User: A phenylalanine sits on a loop of this bacterial NTPase, near a helix, where a nanobody is modelled to dock. How do the two proteins meet?

Target: MKILLLTGVPGVGKTTVLRKVAAGLPDWRLAGFYTEEIRSGGERRGFRLVCFDGREGVMARTEFPGPRRVGKYGVDVAVIDALAASSLALEQAVDVYLVDEIGKMECLSEQFVAAIGRILESGKPVVATIALHGKGLIDQVKRRPDVQLWQVTWENRDRLPDDILAWLGKP

Starting nanobody: QVQLVESGGGLVQVGGSLRLSCVVSGSNFRIYRVGWYRQAPGKRREMVADINGFGKTRYAGSVKGRFTISRDNAKKTSYLQMNNVKPEDTGVYYCRLVFFDDYWGQGTQVTVSS

Backbone model:
Amino acid sequence: MKILLLTGVPGVGKTTVLRKVAAGLPDWRLAGFYTEEIRSGGERRGFRLVCFDGREGVMARTEFPGPRRVGKYGVDVAVIDALAASSLALEQAVDVYLVDEIGKMECLSEQFVAAIGRILESGKPVVATIALHGKGLIDQVKRRPDVQLWQVTWENRDRLPDDILAWLGKP
Amino acid sequence: QVQLVESGGGLVQVGGSLRLSCVVSGSNFRIYRVGWYRQAPGKRREMVADINGFGKTRYAGSVKGRFTISRDNAKKTSYLQMNNVKPEDTGVYYCRLVFFDDYWGQGTQVTVSS
């Protein structure tokens, strides 16, 4: 089993779990990205994608114009395209793909959807967070017979990084 | 456990050069932003330069054009090349790693003399 999906309610700590896994792999070559909130005055105003090599871009903001939107946020699909092309490229040197998140915003990018399809077929280990609800790729990936789907809960989130590291084969 | 070990500090004449190194162990070095900070006696610790895993750099105005930060991800090492040093560059230089977690080295003394 080489594909692990982490689902759970928004705000339960999926991003934190994935970032702790990344920090726990000191000698592994990591690819992919995680999501950071952009806040102003305590109010969430958007999201940034941050690749594990430090590349980043603003994926969404309330101020971005339409027509590509998820909830109150306008989505810059070109940023998602660029970061998927770079951080989700299929490379032999990669030890694991860590992706936060296979979600509604990211899936507006056809490049992202295609890149996820390729890495899931690559035989490389994948650990990804996934939106609790969604259509298209979100739903399709959860139904794959070769995927393990784990729930992130308030009760288990502190031990999950170690469980995931064990699943990846870290001693 | 994550360890940061700075080296290369010492006495250097005004206008001279010095190269600091920060060797990191126990982390996935590439995912961390690496920074160099300095503290002169009686002053606050200030950022000198930093560099992310991709290689994008940022410099304090007082050192821009004179100092160069670099990193070697394979050796888990960051370098601060200090050229044309000035008396105000005197201080303890600290290496910092930032990702989810925040780590500091113990520092290395740089003293600029005329």
């Amino acid at each position: 089993m080489k594909i692990l999906l982490l689902t759970g309610v928004p705000g339960v700590g999926k991003t934190t779990v994935l970032r702790k896994v990344a920090a726990g792999l000191p000698d592994w070559r990591l690819a992919g990205f995680y999501t950071e909130e952009i806040r102003s005055g305590g109010e969430r105003r958007g999201f940034r994608l941050v690749c594990f090599d430090g590349r980043e871009g603003v994926m969404a903001r309330t101020e971005f114009p339409g027509p590509r939107r998820v909830g109150k946020y306008g989505v810059d699909v070109a940023v998602i395209d660029a970061l998927a092309a770079s951080s989700l490229a299929l490379e032999q040197a990669v030890d694991v793909y860590l992706v936060d998140e296979i979600g509604k915003m990211e899936c507006l990018s056809e490049q992202f959807v295609a890149a996820i399809g390729r890495i899931l077929e690559s035989g490389k280990p994948v650990v990804a967070t996934i939106a609790l609800h969604g259509k298209g790729l979100i739903d399709q990936v959860k139904r794959r017979p070769d995927v393990q789907l784990w729930q992130v809960t308030w009760e288990n989130r502190d031990r999950l990084p170690d469980d995931i590291l064990a699943w990846l084969g870290k001693p | 456990q994550v360890q940061l070990v700075e080296s290369g500090g010492g006495l250097v004449q005004v206008g001279g050069s010095l190269r600091l190194s920060c060797v990191v162990s126990g982390s996935n070095f590439r995912i961390y932003r690496v920074g160099w900070y300095r503290q002169a006696p009686g002053k606050r610790r200030e950022m000198v330069a930093d560099i992310n895993g991709f290689g994008k750099t940022r410099y304090a105005g007082s050192v821009k054009g004179r100092f160069t930060i670099s990193r070697d991800n394979a050796k888990k090492t960051s370098y601060l090349q200090m050229n044309n040093v000035k008396p105000e560059d005197t201080g303890v230089y600290y290496c910092r790693l930032v990702f989810f977690d925040d780590y500091w080295g113990q520092g290395t003394q740089v003293t600029v003399s005329s």

Advisor: All structures and shifts in binding here come from computation, not measurement. Numbering is sequential along each chain.

That phenylalanine is target F52. Binder I31 in CDR1 rests against it and target A22, while binder N28 hydrogen-bonds to the target backbone at L25 and W28. CDR2 lies along target D53 to R55, and CDR3 sets F99 and F100 against the helix. Framework K76 forms a salt bridge with target D27.

User: The first candidate has Y32→A and D102→I. Binder Y32 only grazes target A23, and binder D102 has no steady partner. What happens?

Advisor: The pair is predicted to weaken binding greatly, so the starting design remains the running best. No reliable pose emerges. The sparse original contacts don't explain this, though either residue might support the binder's loop shapes.

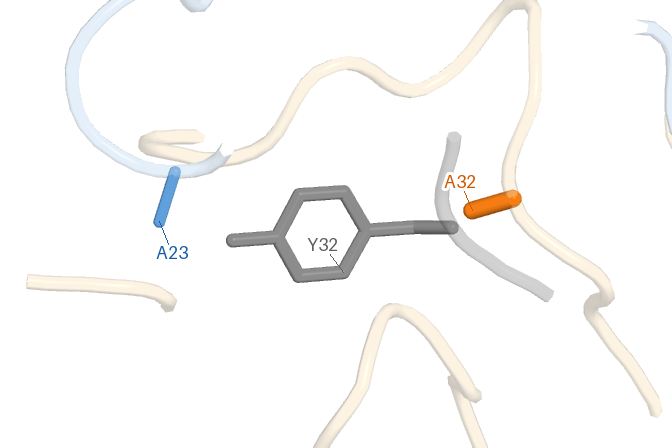
Y32→A beside target A23, with the old side chain gray, the new one orange and the target blue. Throughout, dashed lines are the polar contacts of just the one model drawn; only those that persist from model to model count as bonds in the text.

User: What about R30→P with F100→M? Binder R30 sits near target R29, and binder F100 lies against target T16 and K20.

Advisor: These changes are predicted to strengthen binding, and both enter the running best. P30 brushes target F52 and D53, while M100 keeps the old partners and adds target R19. Relief of repulsion between arginines may help, as may a flexible side chain fitting the helix, but their shares can't be separated.

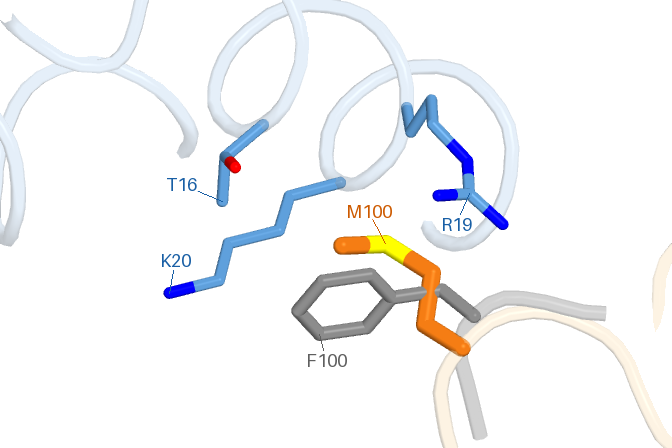
F100→M with target T16, R19 and K20.

User: Next come N28→Y and M100→D. Besides its hydrogen bonds, binder N28 touches target P26 and L30, and M100 has the helix contacts just described.

Advisor: Binding is predicted to weaken, and neither change is kept. The nanobody adopts a different pose, with Y28 against target K20 and D100 hydrogen-bonded to target T16. Tyrosine probably can't reproduce asparagine's compact backbone bonding, and aspartate offers little nonpolar surface.

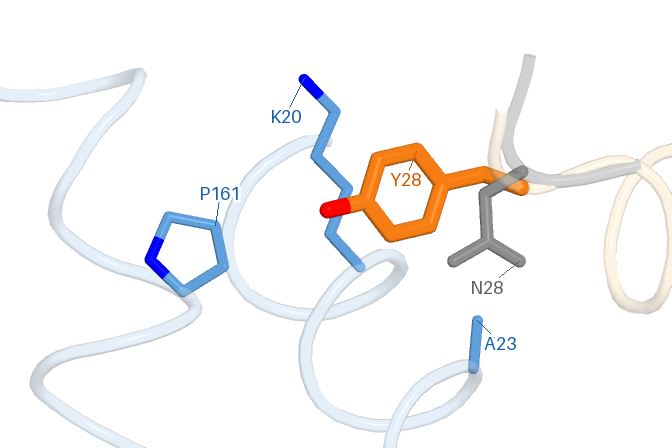
N28→Y with target K20, A23 and P161, the old binder laid onto the new pose.

User: And P30→R with F54→L? Binder P30 skims target F52 and D53. Binder F54 leans on target D53 and R55, bonding backbone to backbone with D53.

Advisor: This candidate is predicted to weaken binding sharply and is dropped. R30 again approaches the like charge of target R29. L54 touches target G54 and R55 but lacks the backbone bond, and binder N52 loses its packing against target G54. Repulsion and a loosened CDR2 may both contribute.

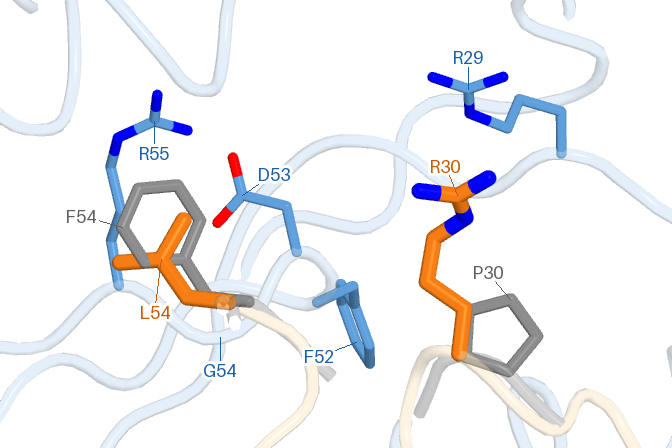
F54→L and P30→R with target R29 and F52 through R55.

User: Suppose F54→L comes with G53→N instead. Binder G53 and F54 both make backbone hydrogen bonds to target D53.

Advisor: Much weaker binding is predicted, leaving the running best unchanged. The nanobody can't be placed with confidence. Glycine may allow a turn that presents CDR2's backbone to the target, although the leucine could also be responsible.

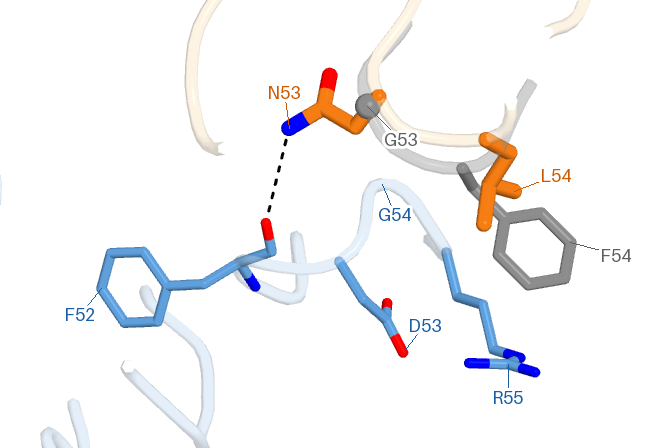
F54→L and G53→N with target F52, D53, G54 and R55.

User: How do P30→Q, F54→I and F99→Q fare? Binder P30 and F54 sit as before. F99 contacts target R19, A23, Y34 and F52, and its backbone hydrogen-bonds to R19.

Advisor: Together they are predicted to weaken binding severely, so none is retained. There is no dependable pose to inspect. Losing both aromatic rings plausibly removes packing on the two sides of the site.

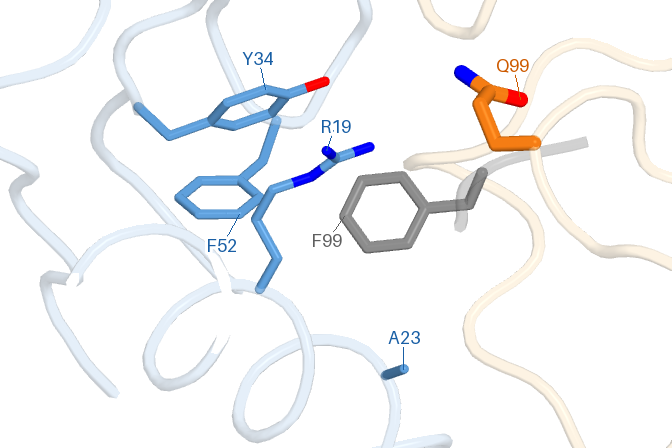
F99→Q laid onto the earlier pose, with target R19, A23, Y34 and F52.

User: Consider S27→L and M100→L. Binder S27 hardly reaches target P26, while M100 lies against target T16, R19 and K20.

Advisor: This pair is predicted to strengthen binding and joins the running best. L27 still only grazes target P26, and L100 keeps target R19 and K20 but not T16. Packing also lapses between binder N52 and target G54, binder F54 and target D53, and binder F99 and target F52. The contacts therefore don't explain the gain.

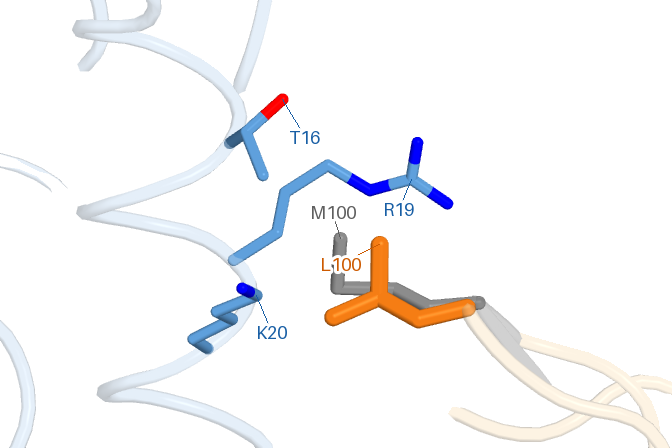
M100→L with target T16, R19 and K20.

User: What of G26→R, F54→H and F99→Y? Binder G26 brushes target P26. F54 bonds to target D53 and touches G54 and R55, while F99 meets target R19, A23 and Y34.

Advisor: Predicted binding weakens greatly, and the running best stands. Without a trustworthy pose, no contacts explain the loss.

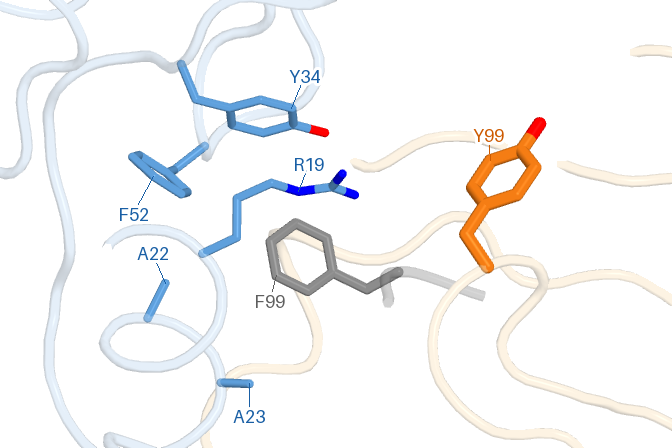
F99→Y overlaid on the earlier pose, with target R19, A23 and Y34.

User: And just F54→H and F99→Y, replacing the same two rings?

Advisor: They too are predicted to weaken binding greatly and are set aside, so the arginine at binder position 26 isn't needed for the loss. Again no pose is convincing. The more polar rings may fit poorly in this background.

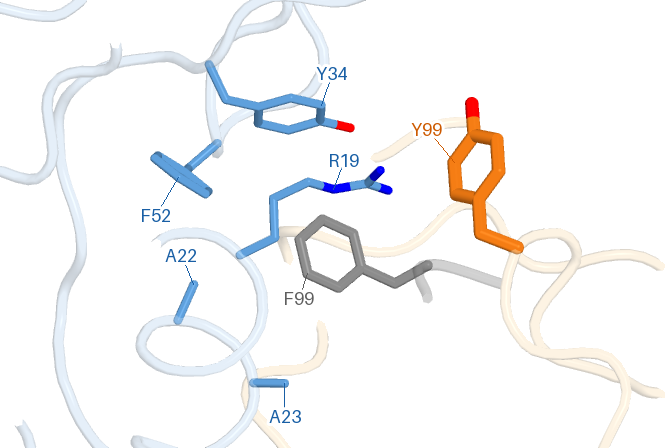
F99→Y on the earlier pose, near target R19, A23 and Y34.

User: Another candidate pairs I31→L with F99→M. Binder I31 nestles against target A22 and F52, and F99 against target R19, A23 and Y34.

Advisor: The prediction is far weaker binding, so both are discarded. Placement is uncertain. Since both replacements are hydrophobic, shape probably matters at one or both positions.

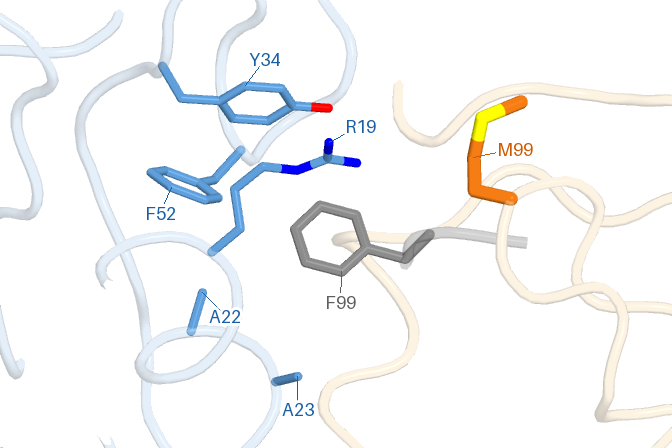
F99→M superposed on the earlier pose, with target R19, A23 and Y34.

User: What about N28→D and F99→W? Binder N28 bonds to the backbone of target L25 and W28, and F99 sits as before.

Advisor: These are predicted to weaken binding heavily, and the running best holds. No clear docking results. Aspartate lacks asparagine's side-chain hydrogen-bond donor, and tryptophan may be too bulky, so either could account for it.

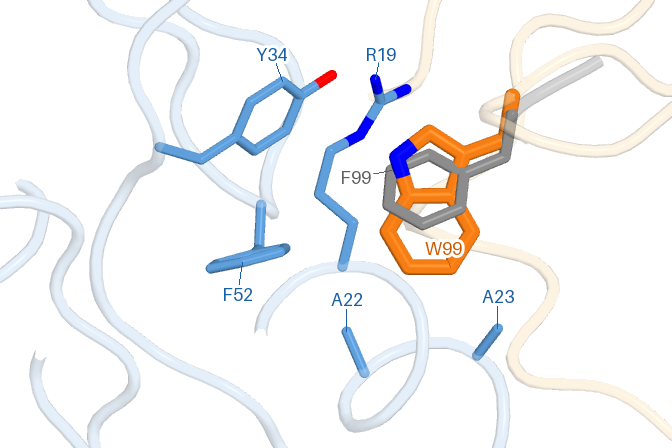
F99→W placed on the earlier pose, beside target R19, A23 and Y34.

User: Now take P30→R, F54→H and F99→Y. Binder P30 just reaches target F52, and both binder phenylalanines sit as before.

Advisor: Binding is again predicted to weaken greatly, and nothing carries forward. The pose is unresolved. The two ring changes already fare badly without arginine, so repulsion from target R29 need not be the cause.

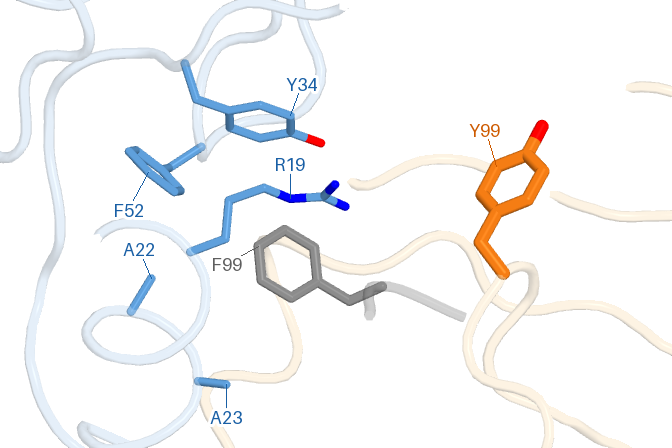
F99→Y set onto the earlier pose, among target R19, A23 and Y34.

User: And F54→H, V98→S and F99→Y? Binder V98 has no steady target contact. F54 lies along target D53 to R55, and F99 against target R19, A23 and Y34.

Advisor: This combination is predicted to strengthen binding, and all three changes join the running best. H54 preserves the backbone bond to target D53 and the packing on G54 and R55. Y99 keeps phenylalanine's packing partners and hydrogen-bonds to the backbone of target R19.

S98 makes no steady target contact, yet it alone separates this candidate from the one with only the two ring changes. It may let CDR3 settle in a way that accommodates tyrosine.

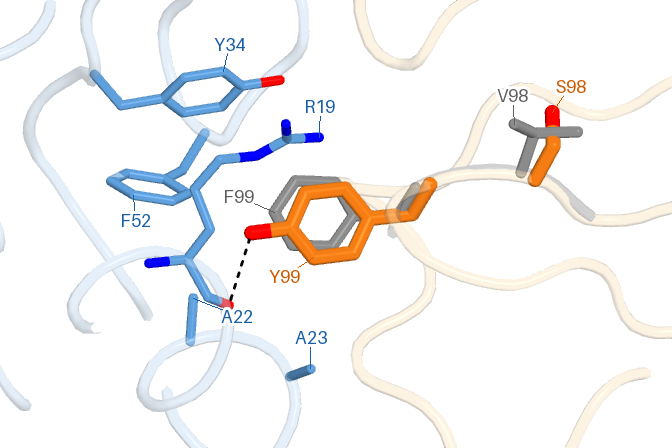
F99→Y and V98→S with target R19, A22, A23, Y34 and F52.

User: How about I31→Q, N52→S and G53→K? Binder I31 rests on target A22 and F52, binder N52 bonds to target G54's backbone, and binder G53 brushes target D53 and G54.

Advisor: The trio is predicted to weaken binding greatly and is dropped. No credible pose remains. Lost nonpolar packing, a shorter hydrogen-bonding side chain or a strained CDR2 turn could each contribute.

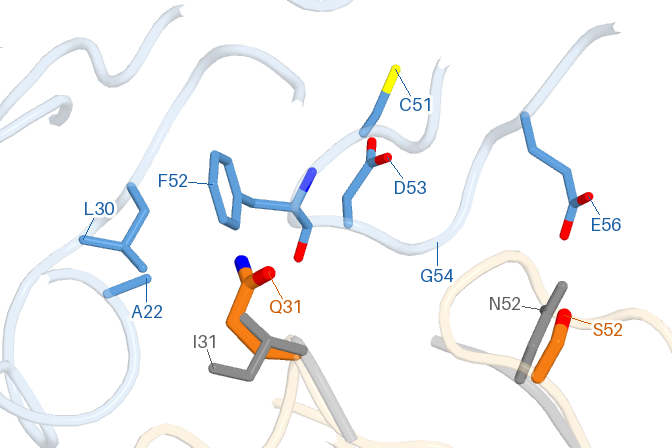
I31→Q and N52→S laid onto the earlier pose, with target A22, F52, D53 and G54.

User: What follows from L27→S, H54→G and Y99→F? Binder L27 grazes target P26, H54 lies along target D53 to R55, and Y99 meets target R19, A23 and Y34.

Advisor: They are predicted to weaken binding, so the running best stays. S27 still skims target P26, and F99 keeps the packing, bonding to target R19 through its own backbone. Binder G54 scarcely meets target D53 and G54, and binder K76 loses its hydrogen bond to target P26's backbone. Removing the CDR2 ring is a plausible cause, but it isn't isolated.

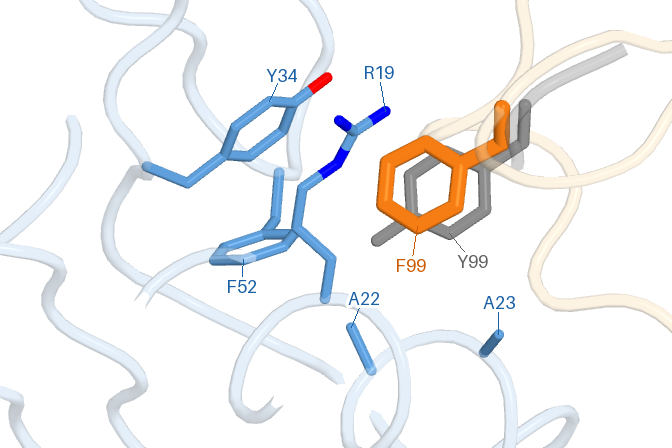
Y99→F with target R19, A22, A23, Y34 and F52.

User: Which design comes out best overall?

Advisor: The one carrying S27→L, R30→P, F54→H, V98→S, F99→Y and F100→L, with a confidently modelled interface and far stronger predicted binding than the start.

Final nanobody: QVQLVESGGGLVQVGGSLRLSCVVSGLNFPIYRVGWYRQAPGKRREMVADINGHGKTRYAGSVKGRFTISRDNAKKTSYLQMNNVKPEDTGVYYCRLSYLDDYWGQGTQVTVSS

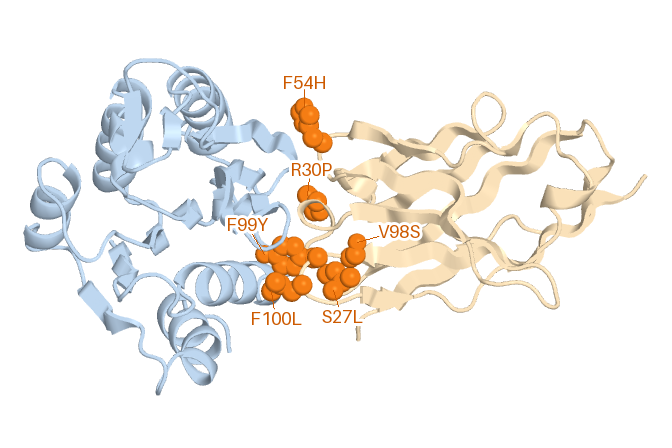
The final complex, with the target pale blue, the binder pale orange and changed side chains as orange spheres.

User: What does this target want from a binder?

Advisor: The predictions favor binder N28 and N52 hydrogen-bonding to target backbone, I31 against target A22 and F52, and K76 paired with target D27. They favor a ring at binder 54 along target G54 and R55, another at 99 against target R19, A23 and Y34, and an aliphatic side chain at 100 against target R19 and K20. H54 and Y99 together come out ahead only with S98.

They disfavor arginine at binder 30 near target R29, replacing binder G53, and nonaromatic residues at binder 54 or 99. Because the changes come in groups, most of these preferences remain inferences.